# A minibinder against a DUF4258 domain-containing protein

The target is a DUF4258 domain-containing protein from Bacteria.

Target sequence: MAEVLPLNPSPEDMARHVNRLAEDSKNVVITHHARDRMGERRITSRHLMTCLRKGRVIEGPYKAVNGDWRCTMVRAVSGMDITAAIAVNFEDDLIVVTVF

Starting binder sequence: SLEEIIKKVFKKVKKFLEKLPPEEREKIKKKAKKLQKELEKLIKKKGLSEEDEEEILLYAFFGFKKIGKNIPDKELRREFVRLVAKALGFEVN

Here is the predicted structure of the unmutated complex.
């Protein structure tokens, strides 16, 4: 537990947390739904990873009913706005719930 | 189907437990049975939307992740979480 998300994270706190976790692609889990949406929108894994690593939080953070934190990340990549809804806990996984 | 996915996850978890010491195995079995009952109730609801099914898959994932905290070995715990994610149809690296 070298790094901990603050108890009441700001959008900037959450962005730093997500950016840090995304540096290791092994921390990223993509739901079936998100993968389908990526195909529909022609969003590659490279586009998604850039959004997670360098993006900002535009919605949230808020705590969901499952106890996880939720937020929406955005980054302009290769002439597209990449927007991703993320579920995360304090430790080690980013779950990409969907993309827009 | 959602029911088939959930059955597959529990089958793979049961097999994974063989890697654990007996004390850890029994603790995980108890928690997994509780999660299974919760999931069975959610799956039995009629008129589930695609959104409902996705939230049920997330519920399962986070449920197993919480159960996995009972695996002291960090490497085995990571393997467990990845096994569950893959069984749920989630993509892992």
């Amino acid at each position: 537990m070298a790094e901990v998300l603050p108890l009441n994270p700001s959008p900037e706190d959450m962005a730093r947390h997500v950016n840090r976790l995304a540096e290791d692609s092994k921390n990223v889990v993509i739901t079936h739904h998100a993968r389908d949406r990526m195909g529909e929108r022609r969003i590659t894994s490279r586009h998604l990873m850039t959004c997670l690593r360098k993006g900002r939080v535009i919605e949230g953070p808020y705590k969901a009913v499952n106890g996880d934190w939720r937020c929406t990340m955005v980054r302009a990549v290769s002439g597209m706005d990449i927007t991703a809804a993320i579920a995360v806990n304090f430790e080690d996984d980013l779950i990409v719930v969907t993309v827009f | 189907s959602l029911e088939e996915i959930i059955k597959k996850v529990f089958k793979k978890v049961k097999k994974f437990l063989e890697k654990l010491p007996p004390e850890e195995r029994e603790k995980i079995k108890k928690k997994a049975k509780k999660l299974q009952k919760e999931l069975e109730k959610l799956i039995k609801k009629k008129g589930l939307s695609e959104e409902d099914e996705e939230e049920i898959l997330l519920y399962a994932f986070f449920g197993f992740k919480k159960i996995g905290k009972n695996i002291p070995d960090k490497e085995l715990r990571r393997e467990f979480v990845r096994l569950v994610a893959k069984a749920l149809g989630f993509e892992v690296n």

Every structure and every verdict here is a computer model's opinion of the interface, not a laboratory measurement.

## Trial 1: p.Leu58Ile

We begin in the binder's third helix with p.Leu58Ile, and the change ranks better than the starting design. Leu58 rests against the target's Val97, a strand residue. Ile58 keeps that contact and also reaches the target's Ile95. Both side chains are nonpolar and equal in size, so the gain may come from a shape that meets more of this greasy strand surface. Ile58 enters the working design, against which the next change is judged.

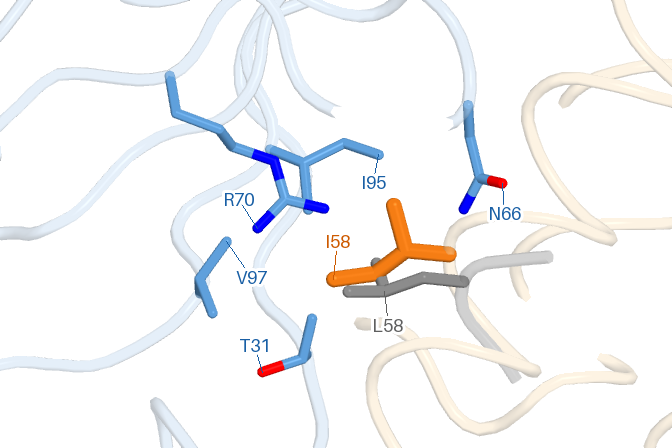
Close-up of p.Leu58Ile, with the old side chain in gray, the new one in orange, and target residues including Ile95 and Val97 in blue. Here and below, any dashes link polar atoms that lie close in one sampled model; the text goes by what most predictions agree on, which may be fewer bonds.

## Trial 2: p.Glu91Lys

Next comes the loop near the binder's C-terminus, with p.Glu91Lys. This one ranks worse, and Glu91 stays. Glu91 shares a backbone-to-backbone hydrogen bond with the target's Ile30, touches that residue, and forms a salt bridge with the target's Arg35. Lys91 keeps the backbone bond but loses the contact with Ile30, and its positive charge now lies close to Arg35. Two like charges side by side probably contribute to the drop.

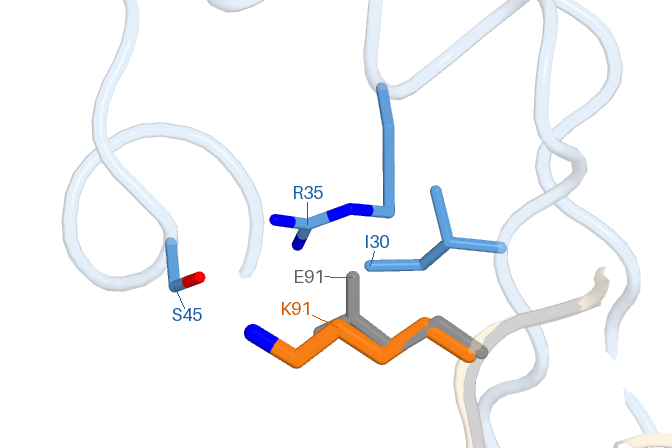
Close-up of p.Glu91Lys, with the target's Ile30, Arg35 and Ser45.

## Trial 3: p.Phe61Tyr

Back in helix 3, the change is p.Phe61Tyr. By the model, it is more likely to bind than the working design, and it is carried forward. Phe61 lies against the target's Asp93 and Ile95. Tyr61 keeps both contacts and adds a hydrogen bond to Asp93. Tyrosine is in essence phenylalanine with a hydroxyl group, so a plausible reading is that the ring still serves Ile95 while the new polar group suits the aspartate.

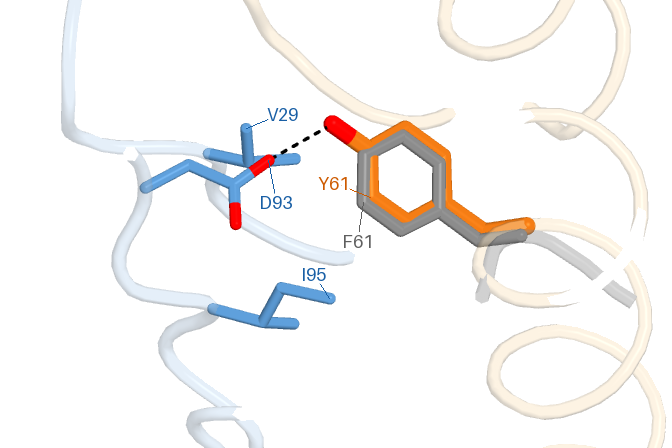
Close-up of p.Phe61Tyr, with the target's Val29, Asp93 and Ile95.

## Trial 4: p.Lys69Ile with p.Asn93Ile

Two changes arrive together here, p.Lys69Ile in helix 3 and p.Asn93Ile at the binder's last residue. The pair ranks far worse and is dropped. Lys69 had rested on the target's Phe90; Ile69 touches nothing lasting. Asn93 had used its side chain to hydrogen-bond the backbone of the target's Ser25. Ile93 gives that up, though it gains contacts with Val28, Ile30 and Met49 and a backbone-to-backbone bond with Val28. Nearby, the binder's Phe62 and Val92 each lose a target contact. Those losses may outweigh the gains, but the trial cannot say which change is to blame.

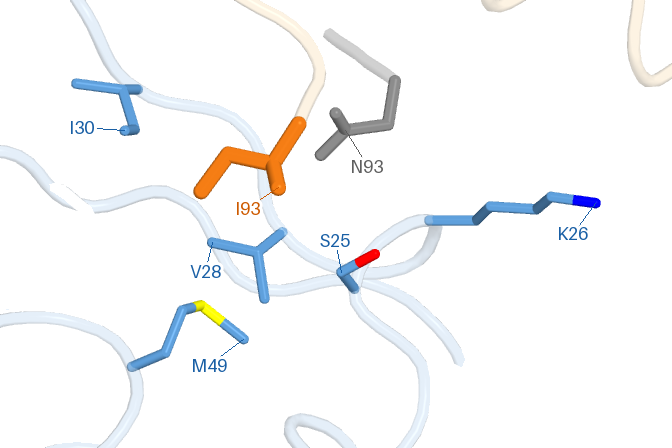
Close-up of p.Asn93Ile, with the target's Ser25, Lys26, Val28, Ile30 and Met49.

## Trial 5: p.Glu54Leu with p.Lys65Ile

Helix 3 takes both changes this time, p.Glu54Leu and p.Lys65Ile. Together they rank level with the working design, which stays as it was. Leu54 touches the same target residues as Glu54 did, Thr31 and His33. Lys65 had salt bridges to the target's Asp92 and Asp93, while Ile65 has only a faint contact with Asp93. Losing those charge pairs would be expected to cost something, so Leu54 may be compensating, but the pair hides any such balance.

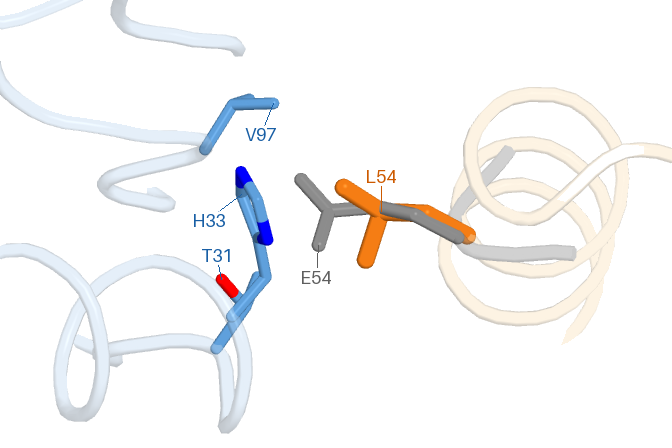
Close-up of p.Glu54Leu, with the target's Thr31, His33 and Val97.

## Trial 6: p.Val13Ala with p.Glu54Leu

Now p.Glu54Leu returns, accompanied by p.Val13Ala in helix 1. The pair ranks higher, and both changes join the working design. Position 13 has no lasting contact with the target before or after. Leu54 again meets Thr31 and His33, just as Glu54 did. The contacts therefore don't explain the gain, and neither change can claim it alone.

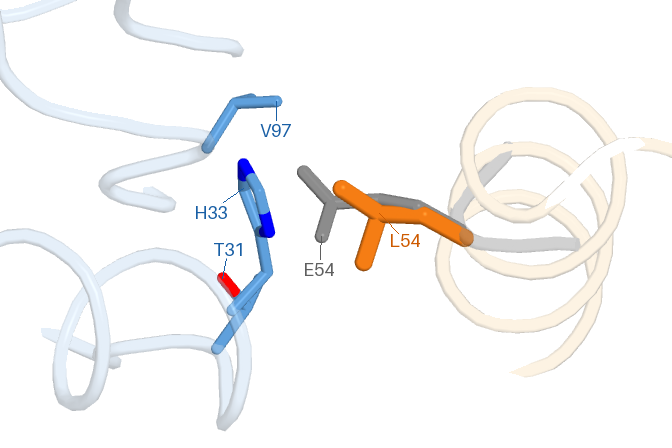
Close-up of p.Glu54Leu, with the target's Thr31, His33 and Val97.

## Trial 7: p.Lys29Ser with p.Asn93Gln

We pair p.Lys29Ser in helix 2 with p.Asn93Gln in the end loop. The model predicts the pair to be harmless, with no real movement in rank, and neither is kept. Position 29 stays clear of the target throughout. Gln93 loses Asn93's hydrogen bond to the Ser25 backbone but touches both Ser25 and Lys26. The added reach of the longer side chain may roughly cover the loss.

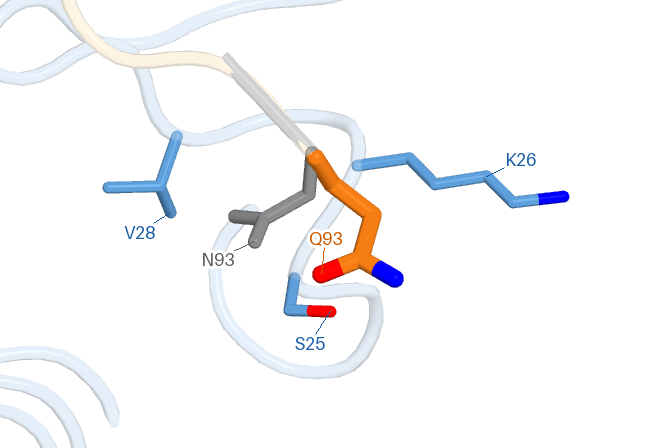
Close-up of p.Asn93Gln, with the target's Ser25, Lys26 and Val28.

## Trial 8: p.Lys65Phe with p.Asn93Ile

Here p.Lys65Phe in helix 3 joins p.Asn93Ile. The combination ranks worse, so the working design stands. Phe65 still lies against the target's Asp93 but has no charge to pair with Asp92 or Asp93. Ile93 touches Ser25, Ile30 and Met49, while its neighbors Glu91 and Val92 lose their side contacts with Ile30 and Val29. A disturbed loop is one possible cause and the missing charge another; the trial does not separate them.

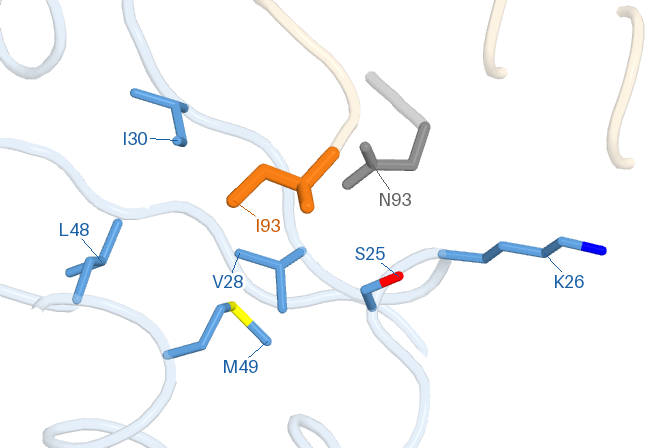
Close-up of p.Asn93Ile, with the target's Ser25, Lys26, Val28, Ile30, Leu48 and Met49.

## Trial 9: p.Leu42Arg

On helix 2, the change is p.Leu42Arg, and it ranks about even with the working design, which is retained. Leu42 makes no lasting contact with the target. Arg42 reaches out to form a hydrogen bond with the target's Asn66. One added polar contact may simply be too little to shift the prediction.

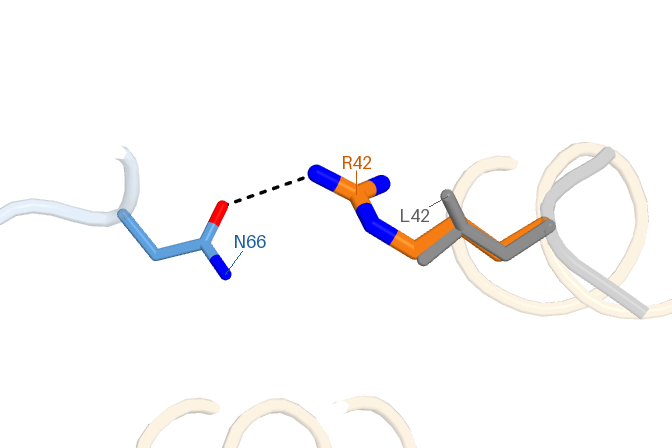
Close-up of p.Leu42Arg, with the target's Asn66.

## Trial 10: p.Ile58Asp with p.Phe62Tyr

Two helix 3 neighbors change at once, p.Ile58Asp and p.Phe62Tyr. The pair ranks far lower and is set aside. Before, Ile58 rests on the target's Val97, and Phe62 covers Asp68, Ala87, Asn89 and Ile95. Afterward the model cannot settle on a binding arrangement, so there are no new contacts to read. A negative charge facing nonpolar Val97 is a likely problem, though p.Phe62Tyr came along and may share the blame.

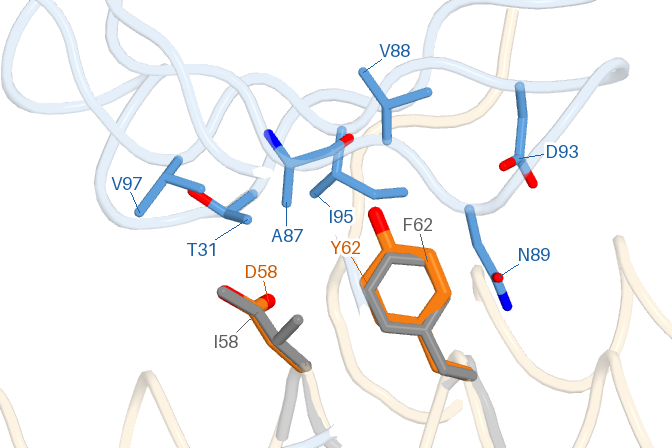
Close-up of p.Ile58Asp and p.Phe62Tyr laid onto the earlier design's pose, with target residues including Ala87, Asn89, Ile95 and Val97.

## Trial 11: p.Leu57Glu

Still in helix 3, we try p.Leu57Glu. It is predicted to be harmless, neither lifting nor lowering the rank, and Leu57 remains. Leu57 has no lasting target contact. Glu57 touches the target's His32 and hydrogen-bonds to it, and the binder's Phe90 also comes to rest on His32. Why these extra contacts bring no gain is not clear from the contacts themselves.

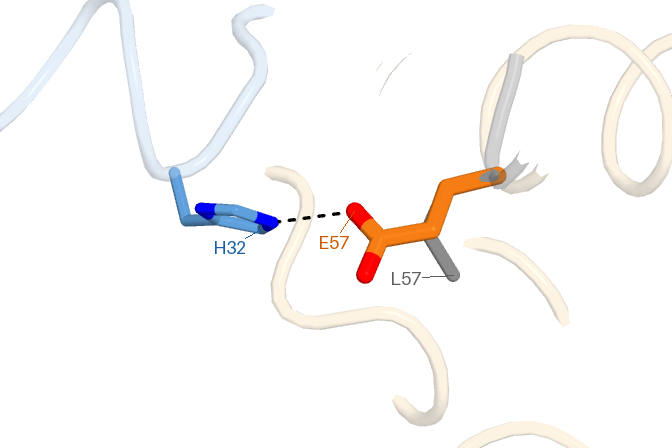
Close-up of p.Leu57Glu, with the target's His32.

## Trial 12: p.Glu91Arg with p.Asn93Asp

The end loop receives p.Glu91Arg and p.Asn93Asp together. They rank about the same as the working design, which does not change. Like Lys91 earlier, Arg91 swaps a salt bridge with the target's Arg35 for a like charge nearby. Unlike Lys91, it keeps its contact with Ile30, which may soften the cost. Asp93 hydrogen-bonds to Ser25 and touches Lys26, so it may be helping too.

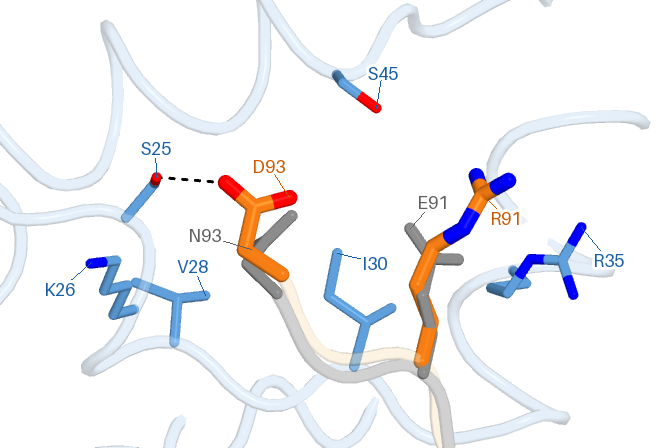
Close-up of p.Glu91Arg and p.Asn93Asp, with target residues including Ser25, Lys26, Ile30 and Arg35.

## Trial 13: p.Phe90Ser

One loop position changes here, p.Phe90Ser, and it ranks far worse; Phe90 is kept. Phe90 lies against the target's Val29 and Thr31. Ser90 loses both, forming a backbone-to-backbone bond with Ile30 and a hydrogen bond to Arg35 instead. The whole predicted pose shifts, and Glu91 gives up its own bond and contact with Ile30. A small polar side chain probably cannot replace the broad nonpolar ring.

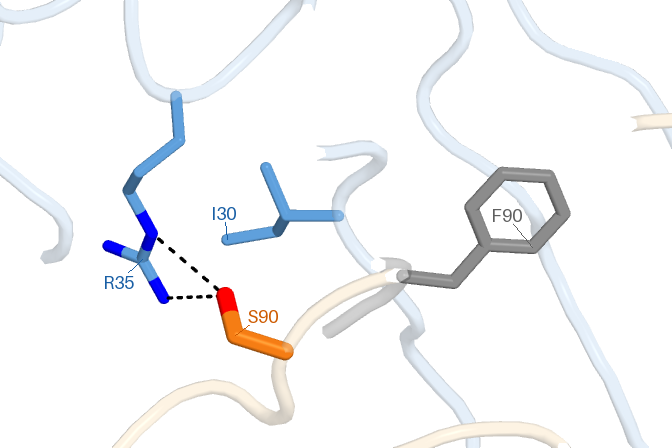
Close-up of p.Phe90Ser, with the old binder laid onto the new pose and the target's Ile30 and Arg35.

## Trial 14: p.Lys65Glu

At position 65 in helix 3, the change is p.Lys65Glu. It ranks level, and Lys65 stays in the working design. Lys65 pairs its positive charge with the target's Asp92 and Asp93. Glu65 puts a negative charge near those same two residues and rests on the target's Phe90. Like charges should repel, so the contacts don't explain why the model sees no penalty.

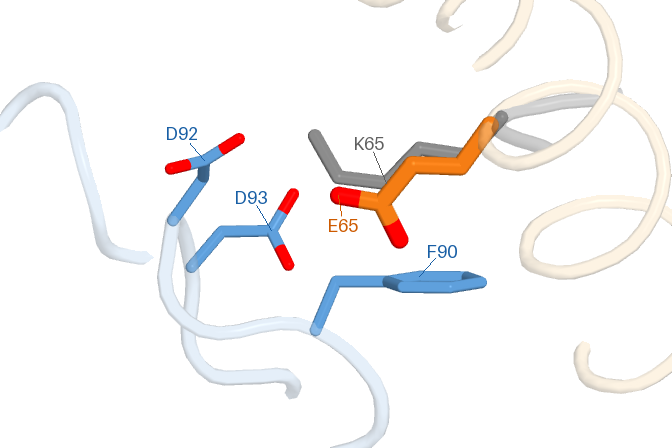
Close-up of p.Lys65Glu, with the target's Phe90, Asp92 and Asp93.

## Trial 15: p.Leu54Ile with p.Val92Lys

We now combine p.Leu54Ile in helix 3 with p.Val92Lys in the end loop. By the model, this version is less likely to bind, and it goes no further. Ile54 keeps the target's His33 but loses Thr31. Lys92 still touches Val29, and gains a salt bridge with Asp93 and a hydrogen bond to the backbone of Lys26. Next door, Asn93 loses its bond to the Ser25 backbone. The new charge pair evidently doesn't pay for everything else, but the two changes remain entangled.

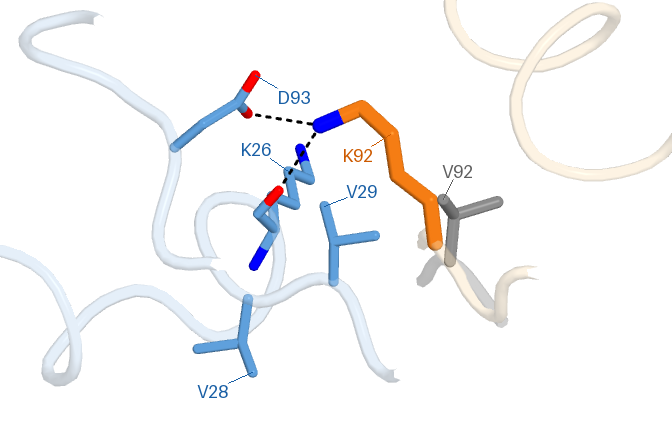
Close-up of p.Val92Lys, with the target's Lys26, Val28, Val29 and Asp93.

## Trial 16: p.Phe62Arg

In the middle of helix 3 sits p.Phe62Arg, which ranks about equal to the working design and is not adopted. Phe62 spreads over the target's Asp68, Ala87, Asn89 and Ile95. Arg62 keeps Asp68 and Ile95, forms salt bridges with Asp68, Asp92 and Asp93, and hydrogen-bonds to the backbone of Ala87. Its positive charge among three aspartates probably makes up for the lost ring.

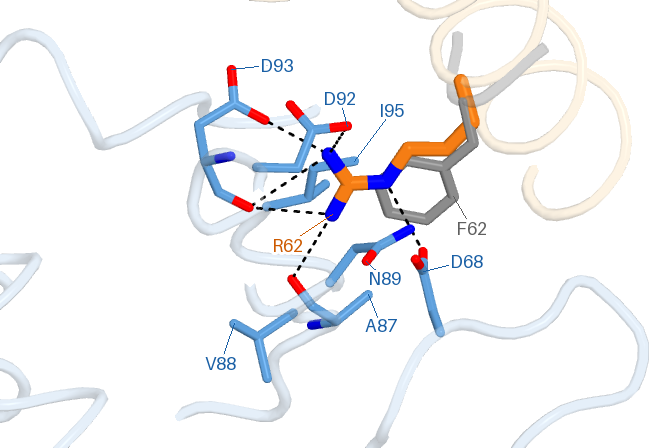
Close-up of p.Phe62Arg, with target residues including Asp68, Ala87, Asp92, Asp93 and Ile95.

## Trial 17: p.Phe90Tyr

We return to the loop for p.Phe90Tyr. It ranks worse, so Phe90 holds its place. Tyr90 touches the same target residues as Phe90, Val29 and Thr31, so the contacts alone show little reason for the drop. The added hydroxyl may be poorly suited to a spot beside nonpolar Val29.

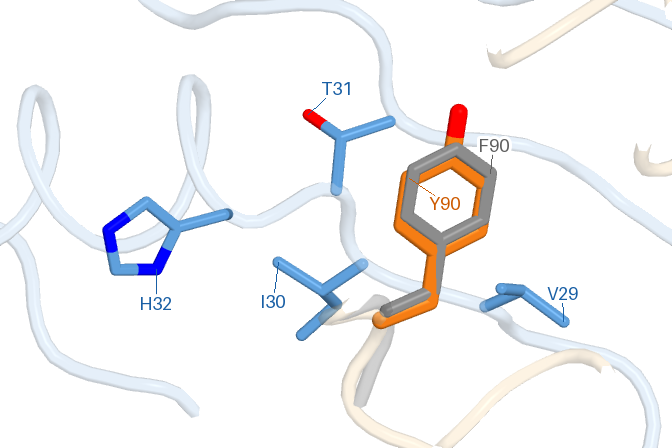
Close-up of p.Phe90Tyr, with the target's Val29, Ile30, Thr31 and His32.

## Trial 18: p.Glu55Asn

In helix 3, p.Glu55Asn is predicted to be harmless: the rank barely stirs, and Glu55 stays. Glu55 forms a salt bridge with the target's Arg70. Asn55 has no charge but still hydrogen-bonds to Arg70, and that remaining polar link may be enough.

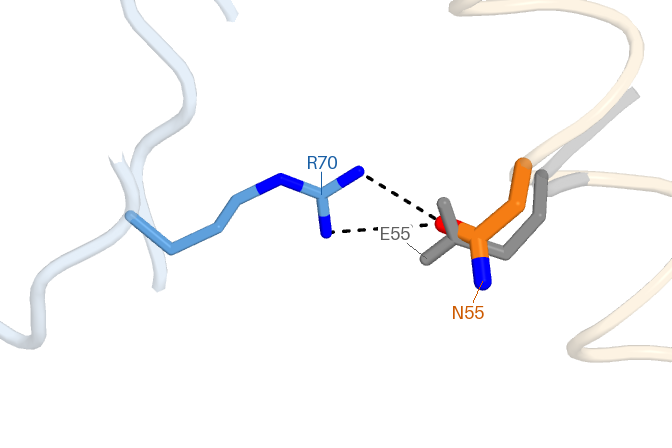
Close-up of p.Glu55Asn, with the target's Arg70.

## Trial 19: p.Asn93Tyr

At the binder's final residue, p.Asn93Tyr ranks on a par with the working design and is not taken up. Tyr93 loses the hydrogen bond to the Ser25 backbone, but still touches Ser25 and adds Val28. The larger aromatic surface may offset the missing bond.

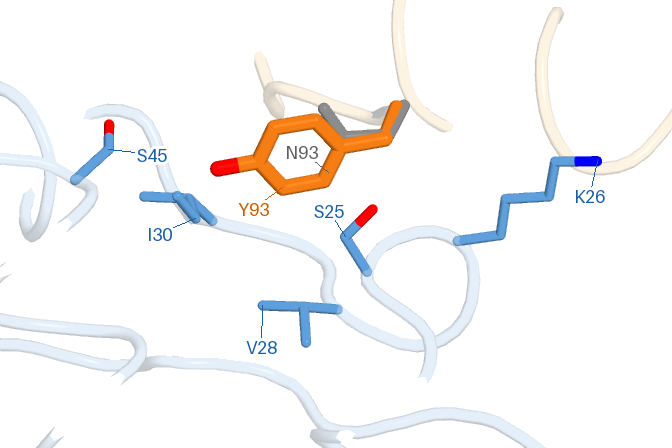
Close-up of p.Asn93Tyr, with the target's Ser25, Lys26, Val28, Ile30 and Ser45.

## The final design

The best design carries p.Val13Ala, p.Glu54Leu, p.Leu58Ile and p.Phe61Tyr. It ranks far better than the starting design, and the model is confident in its predicted interface.

Final binder sequence: SLEEIIKKVFKKAKKFLEKLPPEEREKIKKKAKKLQKELEKLIKKKGLSEEDELEILIYAYFGFKKIGKNIPDKELRREFVRLVAKALGFEVN

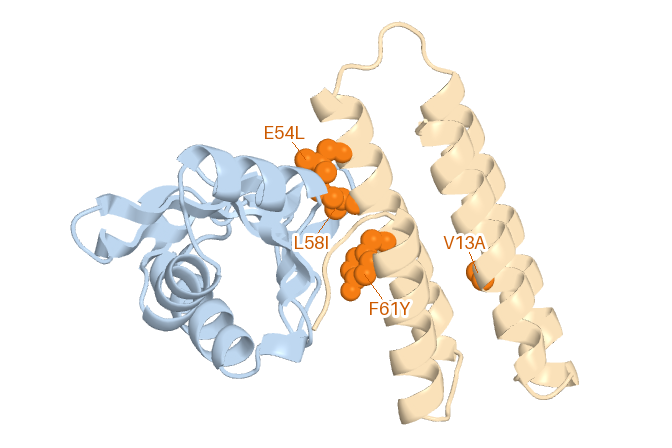
The whole final complex, with the target in pale blue, the binder in pale orange, and side chains that differ from the start as orange spheres.

## What this target wants from a binder

The predictions favor a helix with a nonpolar face and a loop anchored by an aromatic ring. On the helix, position 58 wants a nonpolar side chain against the target's Val97, with isoleucine preferred to leucine; aspartate there is suspect, though it was tested only alongside another change. Position 61 favors tyrosine, which combines a ring against Ile95 with a hydrogen bond to Asp93. Leucine at 54 is part of a favorable pair, so its own share is unproven.

In the loop, position 90 is the most demanding. It wants phenylalanine: serine is far worse, and even tyrosine loses ground. At 91, glutamate suits the target's Arg35. Lysine is harmful in the model, while arginine is tolerated in company with aspartate at 93. Position 93 accepts tyrosine alone, and glutamine or aspartate in pairs; isoleucine appears only in pairs that rank lower, so it calls for caution.

Other positions are more forgiving. Position 62 takes phenylalanine or arginine, 55 takes glutamate or asparagine, and 65 takes lysine or glutamate, despite the aspartates nearby. New polar contacts from 42 and 57 bring no predicted gain. The predictions favor protecting the nonpolar contacts and the Phe90 anchor before adding hydrogen bonds at the edges.